Interviewer: The target is an SsgA family sporulation/cell division regulator from Streptosporangiales, with this sequence: MVEVTLDLDAGPTPLLILQTESWEVHIWAPLKDLSRLSEIREATWPNRRSLQAGICAGTPVFWSLTEDDHAALLIGQDDETWDAALLIPLTTVDAIVALTHHPPPARP

The starting design is a 63-residue minibinder: MKLKEQLKLAVKFVKENPDIKDINVKLVSDDGEDEIEIKNRGLLYDVKDKGDYLQIGDIKFFN

Where do they meet?

Designer: The structures are all predicted, and every binding verdict is computed from them rather than measured. The site centres on two stretches of the target, T20 to W28 and E80 to L87, along with C56, A57 and I75. One binder strand pairs its backbone with target A85 and L87, another with target E24 and S22. Binder I36 and I59 supply hydrophobic packing.

Interviewer: What's the binding verdict on the first step, E35I+I36V?

Designer: Favorable: binding is predicted to be stronger, and this becomes the working design. Both binder strand positions keep their partners, 35 with target L87 and 36 with target W23 and L86. Binder I59 trades target V25 for L86. Isoleucine may suit the neighbouring leucine better than a charged glutamate does, but the changes come together, so neither can take the credit.

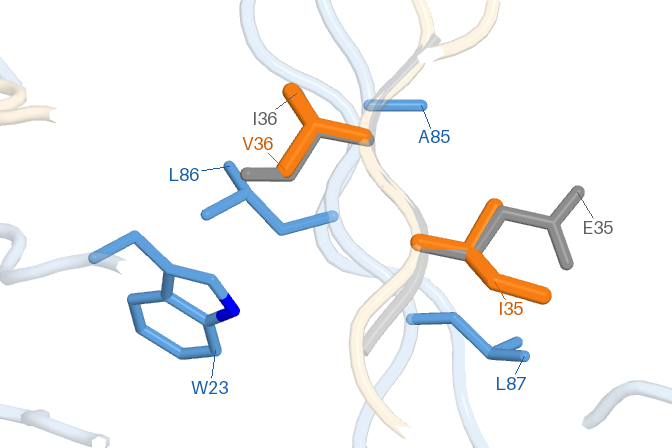
E35I+I36V beside target W23, A85, L86 and L87, with old side chains gray, new ones orange and target residues blue. The close-ups each come from a single predicted structure, whose polar contacts are dashed; the text counts only contacts that most of the models share.

Interviewer: Estimate whether K39N improves, impairs or maintains binding.

Designer: It likely impairs it badly, so we keep the lysine. In this binder loop, K39 lies against target W82. Asparagine hydrogen-bonds to that residue's backbone instead and leans on target D83, while binder N40 loses its side-chain bond and packing with D83. New polar contacts from binder R41 apparently don't compensate.

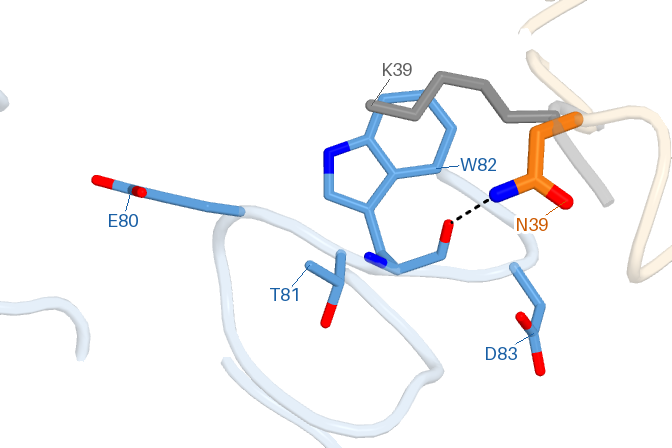
K39N with target E80, T81, W82 and D83.

Interviewer: True or false: L3F strengthens binding.

Designer: True, predicted binding improves, and F3 joins the working design. From the binder's first helix, leucine reaches only target S22, whereas phenylalanine also meets W23. The larger ring probably gives that tryptophan better hydrophobic cover. Binder D34 also gains a hydrogen bond to target T20, and binder F62 gains contact with target E24.

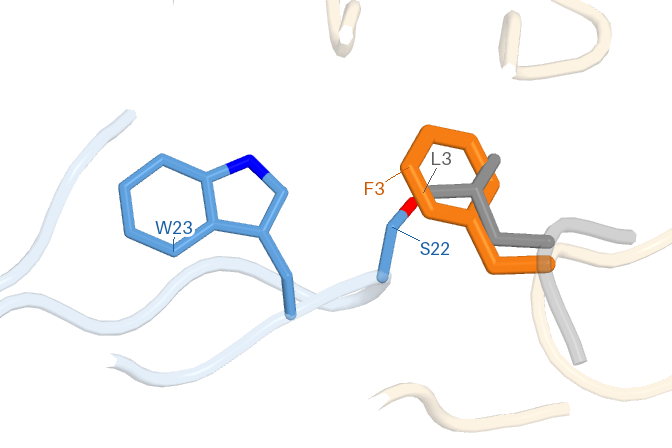
L3F with target S22 and W23.

Interviewer: Does I35L make the binder stick better?

Designer: No, modelled binding stays roughly where it was, and I35 remains. Leucine keeps both the backbone bond and the packing with target L87, suggesting that either aliphatic shape fits. Binder D34 loses its bond to target T20 at no evident cost.

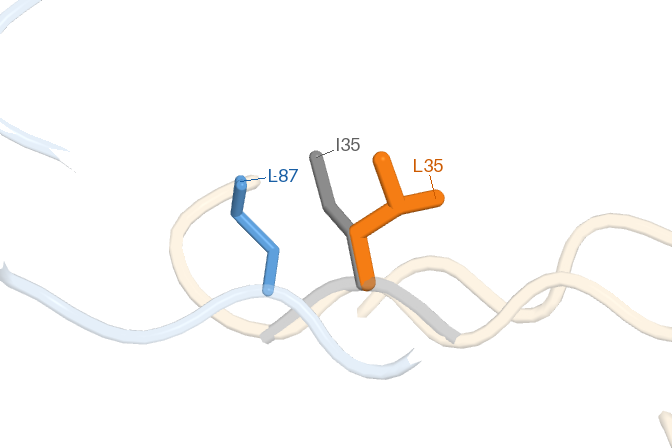
I35L next to target L87.

Interviewer: Explain whether I35F gains or loses affinity against the working design.

Designer: It loses a great deal of predicted affinity and is dropped. Phenylalanine still touches target L87, but the backbone hydrogen bond disappears, as does binder I59's contact with target L86. The ring may be too bulky to let the strands pair closely.

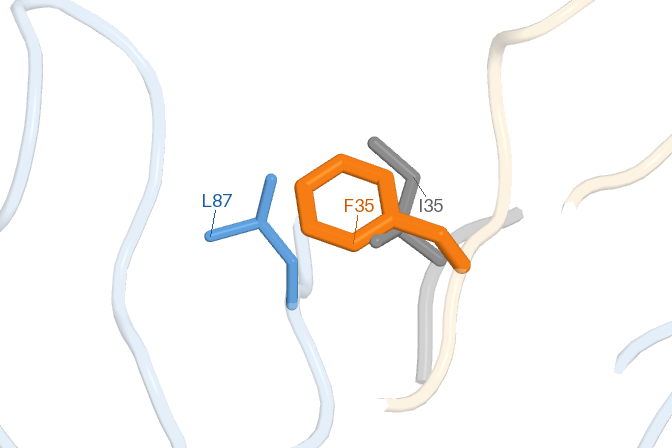
I35F next to target L87.

Interviewer: What's the verdict on F3M+I59P?

Designer: Unfavorable: much weaker binding is predicted, so neither stays. Methionine keeps position 3's contacts with target S22 and W23. In the binder strand, proline gives up I59's packing against target I75 and L86 and meets H26 instead. The binder shifts, and its D58 loses the backbone bond to H26. Proline suits strands poorly, which makes it the likelier culprit, though it isn't tested alone.

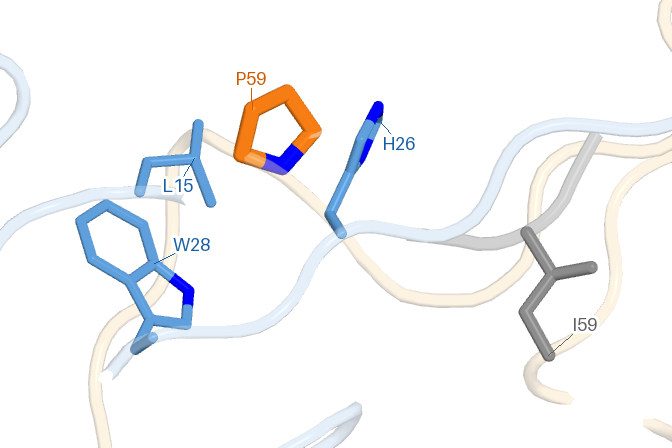
I59P with target L15, H26 and W28, the old binder laid onto the new pose.

Interviewer: How do you expect K39E+N40H to affect binding?

Designer: It likely weakens it sharply, and we leave both out. Glutamate keeps the lysine's contacts with target W82 and D83, but puts negative charge near the acidic D83. Histidine still touches D83, yet loses both the backbone and side-chain hydrogen bonds that N40 makes there. Either could be costly.

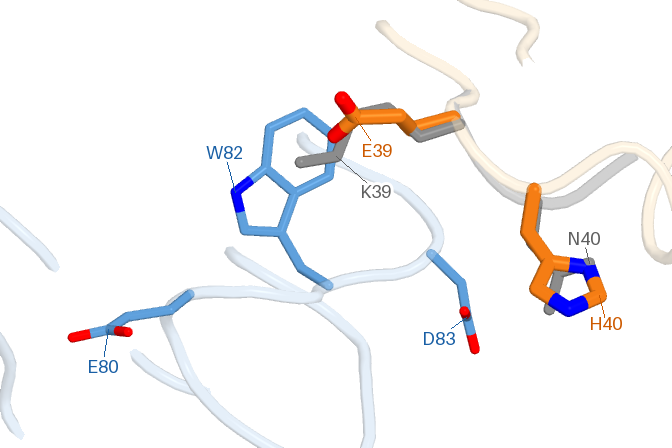
K39E+N40H with target E80, W82 and D83.

Interviewer: True or false: F61H strengthens binding.

Designer: False; computed binding gets much weaker, so F61 stays. This binder strand residue only grazes target S22. With histidine the binder repositions, residue 61 meets target P12 and W28, and binder F3 loses target W23. The phenylalanine may support the binder's own fold, which a more polar ring would do less well.

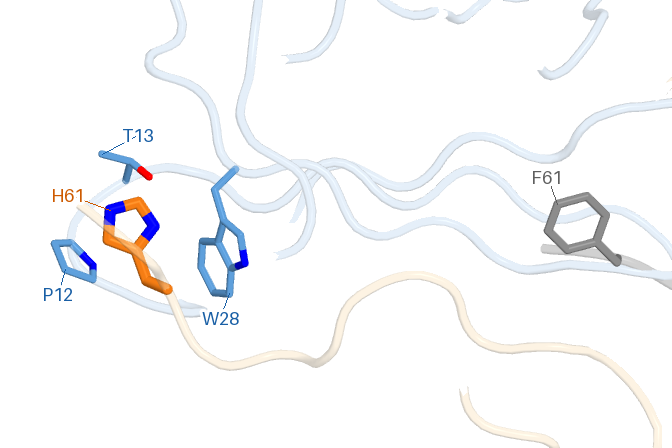
F61H with target P12, T13 and W28, the old binder laid onto the new pose.

Interviewer: Does K39F+F62E give a tighter grip?

Designer: No, it makes predicted binding far worse, and both are discarded. F39 keeps target W82 and adds packing with D83, A84 and A85. But E62 retains only the backbone bond to target S22, losing the ring's packing on S22, W23 and E24. Binder K60's salt bridge to E24 goes too. Replacing an aromatic with an acid beside E24 could plausibly hurt, although the two effects can't be separated.

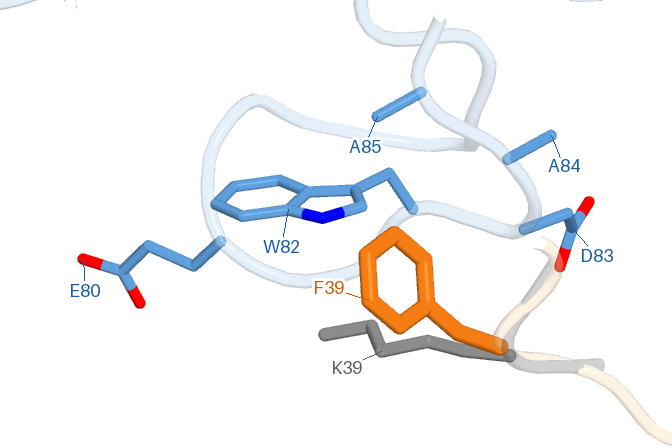
K39F with target E80, W82, D83, A84 and A85.

Interviewer: Does F3I+E37I gain or lose affinity?

Designer: It loses predicted affinity, so the working design stands. I3 no longer reaches target W23 and hardly meets S22. On the binder strand, I37 keeps glutamate's packing with target W82 and backbone bond to A85. The K60 bridge to target E24 is also lost. I suspect the missing ring, though this pair doesn't isolate it.

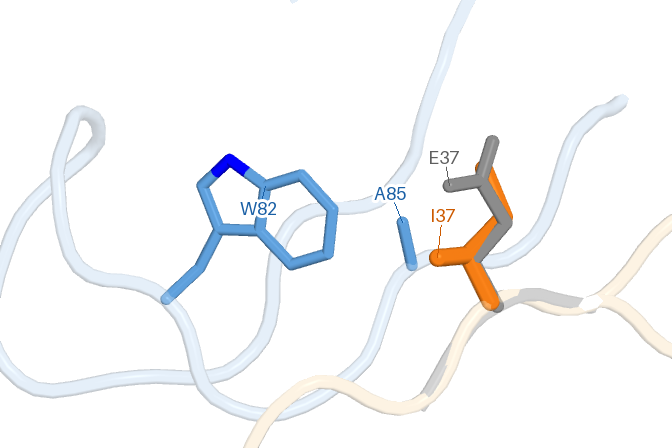
E37I with target W82 and A85.

Interviewer: What's the verdict on F3Y?

Designer: Unfavorable, with far weaker binding predicted; we keep F3. Tyrosine touches target S22 and W23 just as phenylalanine does, but binder D34 loses its hydrogen bonds to target T20 and S22. The added hydroxyl may crowd that corner or sit without a good polar partner.

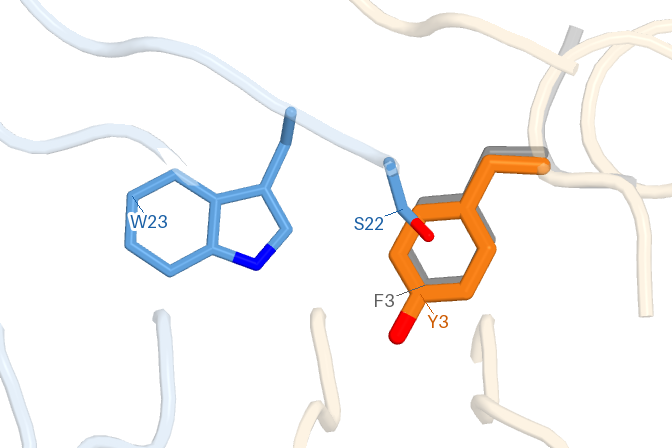
F3Y with target S22 and W23.

Interviewer: Estimate what I38M does to binding.

Designer: It likely impairs it, and isn't kept. Binder I38 only brushes target D83 and A84. Methionine settles against A84, but binder N40 loses its backbone bond to D83. The longer side chain may displace the loop that follows this strand.

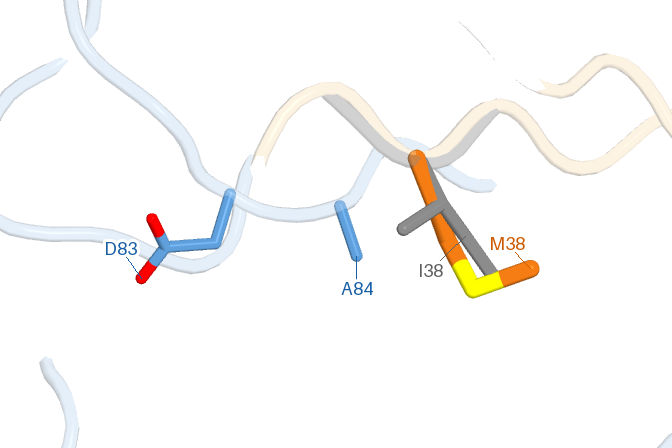
I38M with target D83 and A84.

Interviewer: True or false: E37A strengthens binding.

Designer: False; predicted binding is essentially unchanged, and E37 remains. Even alanine keeps the contact with target W82 and the backbone bond to A85. The glutamate's charge seems to add little here.

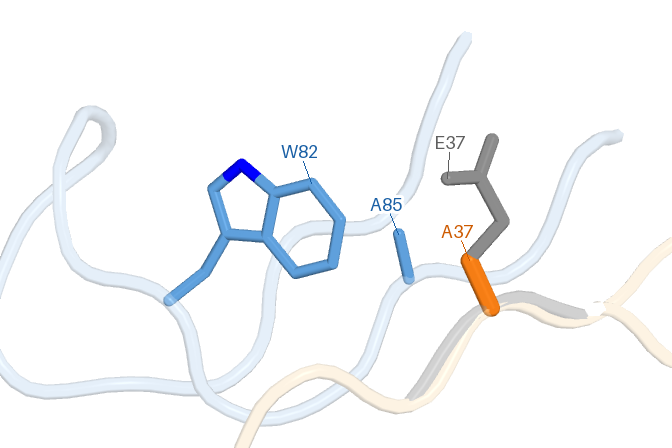
E37A with target W82 and A85.

Interviewer: Does the binder hold on better with F3L+D34E?

Designer: No, modelled binding is much worse, so neither is adopted. Returning to leucine loses target W23, undoing the earlier gain. In the binder loop, E34 still hydrogen-bonds to target T20 and S22 but lacks aspartate's packing against them, perhaps because it is longer. Binder K60's salt bridge and F62's contact with target E24 also go. The leucine probably explains part of the drop, and glutamate's share is uncertain.

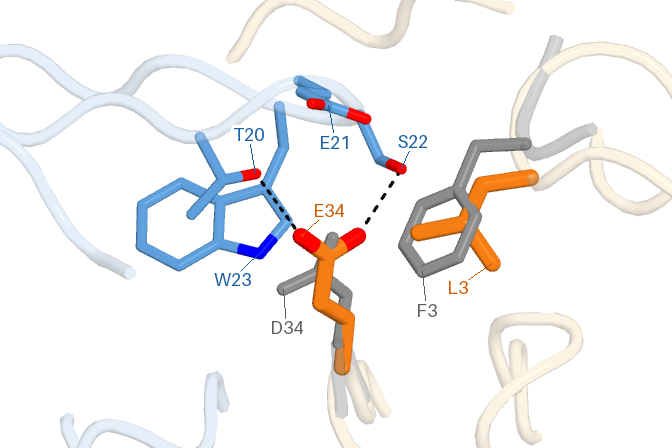
F3L+D34E with target T20, E21, S22 and W23.

Interviewer: Explain whether D34Y+G57Q gains or loses affinity.

Designer: It loses heavily in the prediction, and we set it aside. Y34 gives up the hydrogen bonds to target T20 and S22, instead bonding to target M1's backbone and lying against M1, V2, T20 and P89. Binder loop residue 57 goes from grazing target A57 to resting on it, and the K60 salt bridge is lost. Tyrosine may be too large, or the loop may need glycine's flexibility; the pair leaves that open.

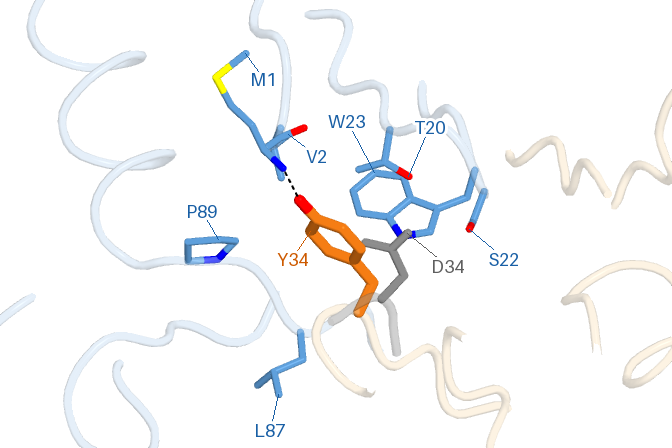
D34Y with target M1, V2, T20, S22, W23, L87 and P89.

Interviewer: And the verdict on K60T?

Designer: Unfavorable: predicted binding falls steeply, so K60 stays. Threonine keeps the backbone bond to target E24 but loses the packing and salt bridge. Since this is a lone change, it suggests that lysine's reach and positive charge matter beyond the strand pairing.

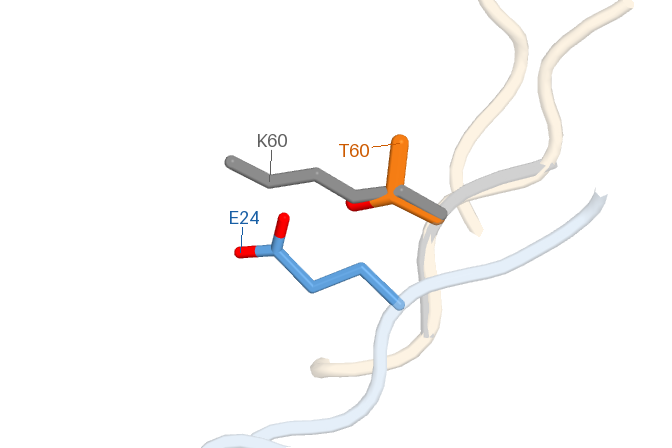
K60T next to target E24.

Interviewer: Would I38G+L43F improve, impair or maintain binding?

Designer: It likely impairs it severely, and both are left out. G38, like isoleucine, scarcely meets target D83 and A84. In the binder's second helix, residue 43 moves from D83 to A84, and binder N40 loses all its contacts with D83. Either a floppier strand or the bulkier ring could unsettle that loop.

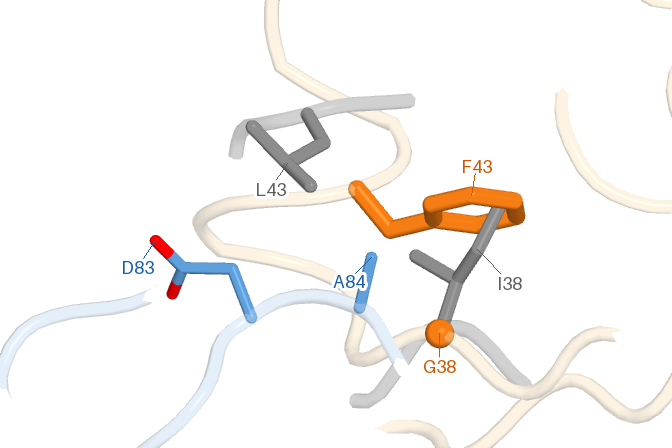
I38G+L43F with target D83 and A84.

Interviewer: True or false: E37Q+N63E strengthens binding.

Designer: False; computed binding is about the same, and the working design stands. Q37 preserves the contacts with target W82 and A85, consistent with the alanine result. At the binder's tail, N63 only skims target E21, and E63 makes no lasting contact, so there seems little to lose.

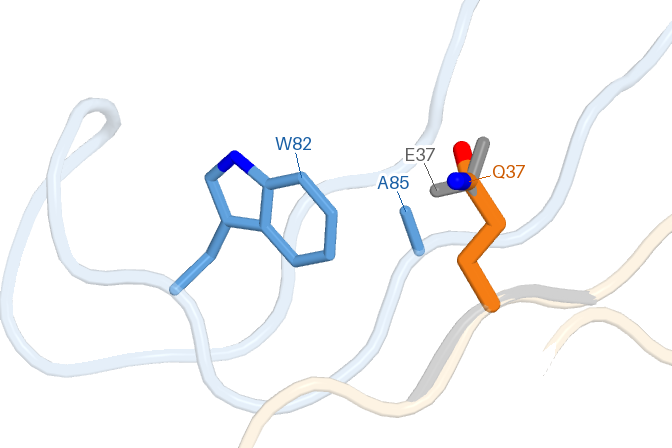
E37Q with target W82 and A85.

Interviewer: Which design comes out best overall?

Designer: The one carrying L3F+E35I+I36V. It has a confidently modelled interface and is predicted to bind far better than the start: MKFKEQLKLAVKFVKENPDIKDINVKLVSDDGEDIVEIKNRGLLYDVKDKGDYLQIGDIKFFN

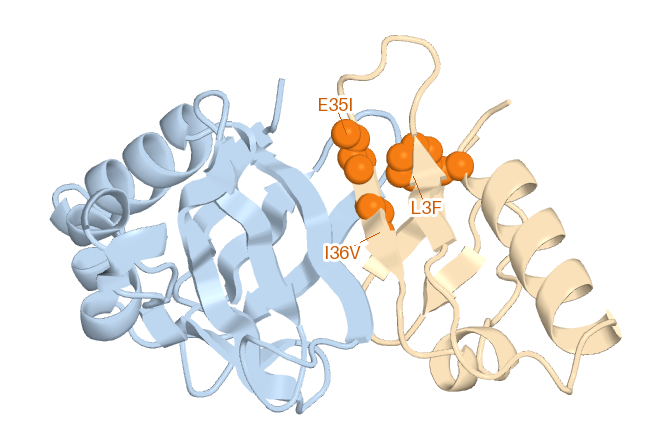
The final complex, with the target pale blue, the binder pale orange and side chains that differ from the start as orange spheres.

Interviewer: So what does this target want from a binder?

Designer: The predictions favor backbone pairing along both stretches: binder 35, 37, 39 and 40 with target L87, A85 and D83, and binder 58, 60 and 62 with target H26, E24 and S22. They favor hydrophobic cover for target W23 from binder F3, V36 and F62, with I59 against target I75 and L86, and isoleucine or leucine at 35 beside target L87.

Among the binder's polar residues, they favor K60 opposite target E24 and K39 along W82. N40 at target D83 and D34 at T20 and S22 look worth keeping, though neither is changed alone. Binder 37 seems tolerant, and probably 63 too.

The predictions argue against tyrosine at 3, phenylalanine at 35, shorter polar residues at 39 or 60 and, less certainly, proline at 59. They also favor leaving I38 and F61 in place, although both hardly touch the target. Extra contacts appear to help little when they cost the backbone hydrogen bonds that align the two proteins.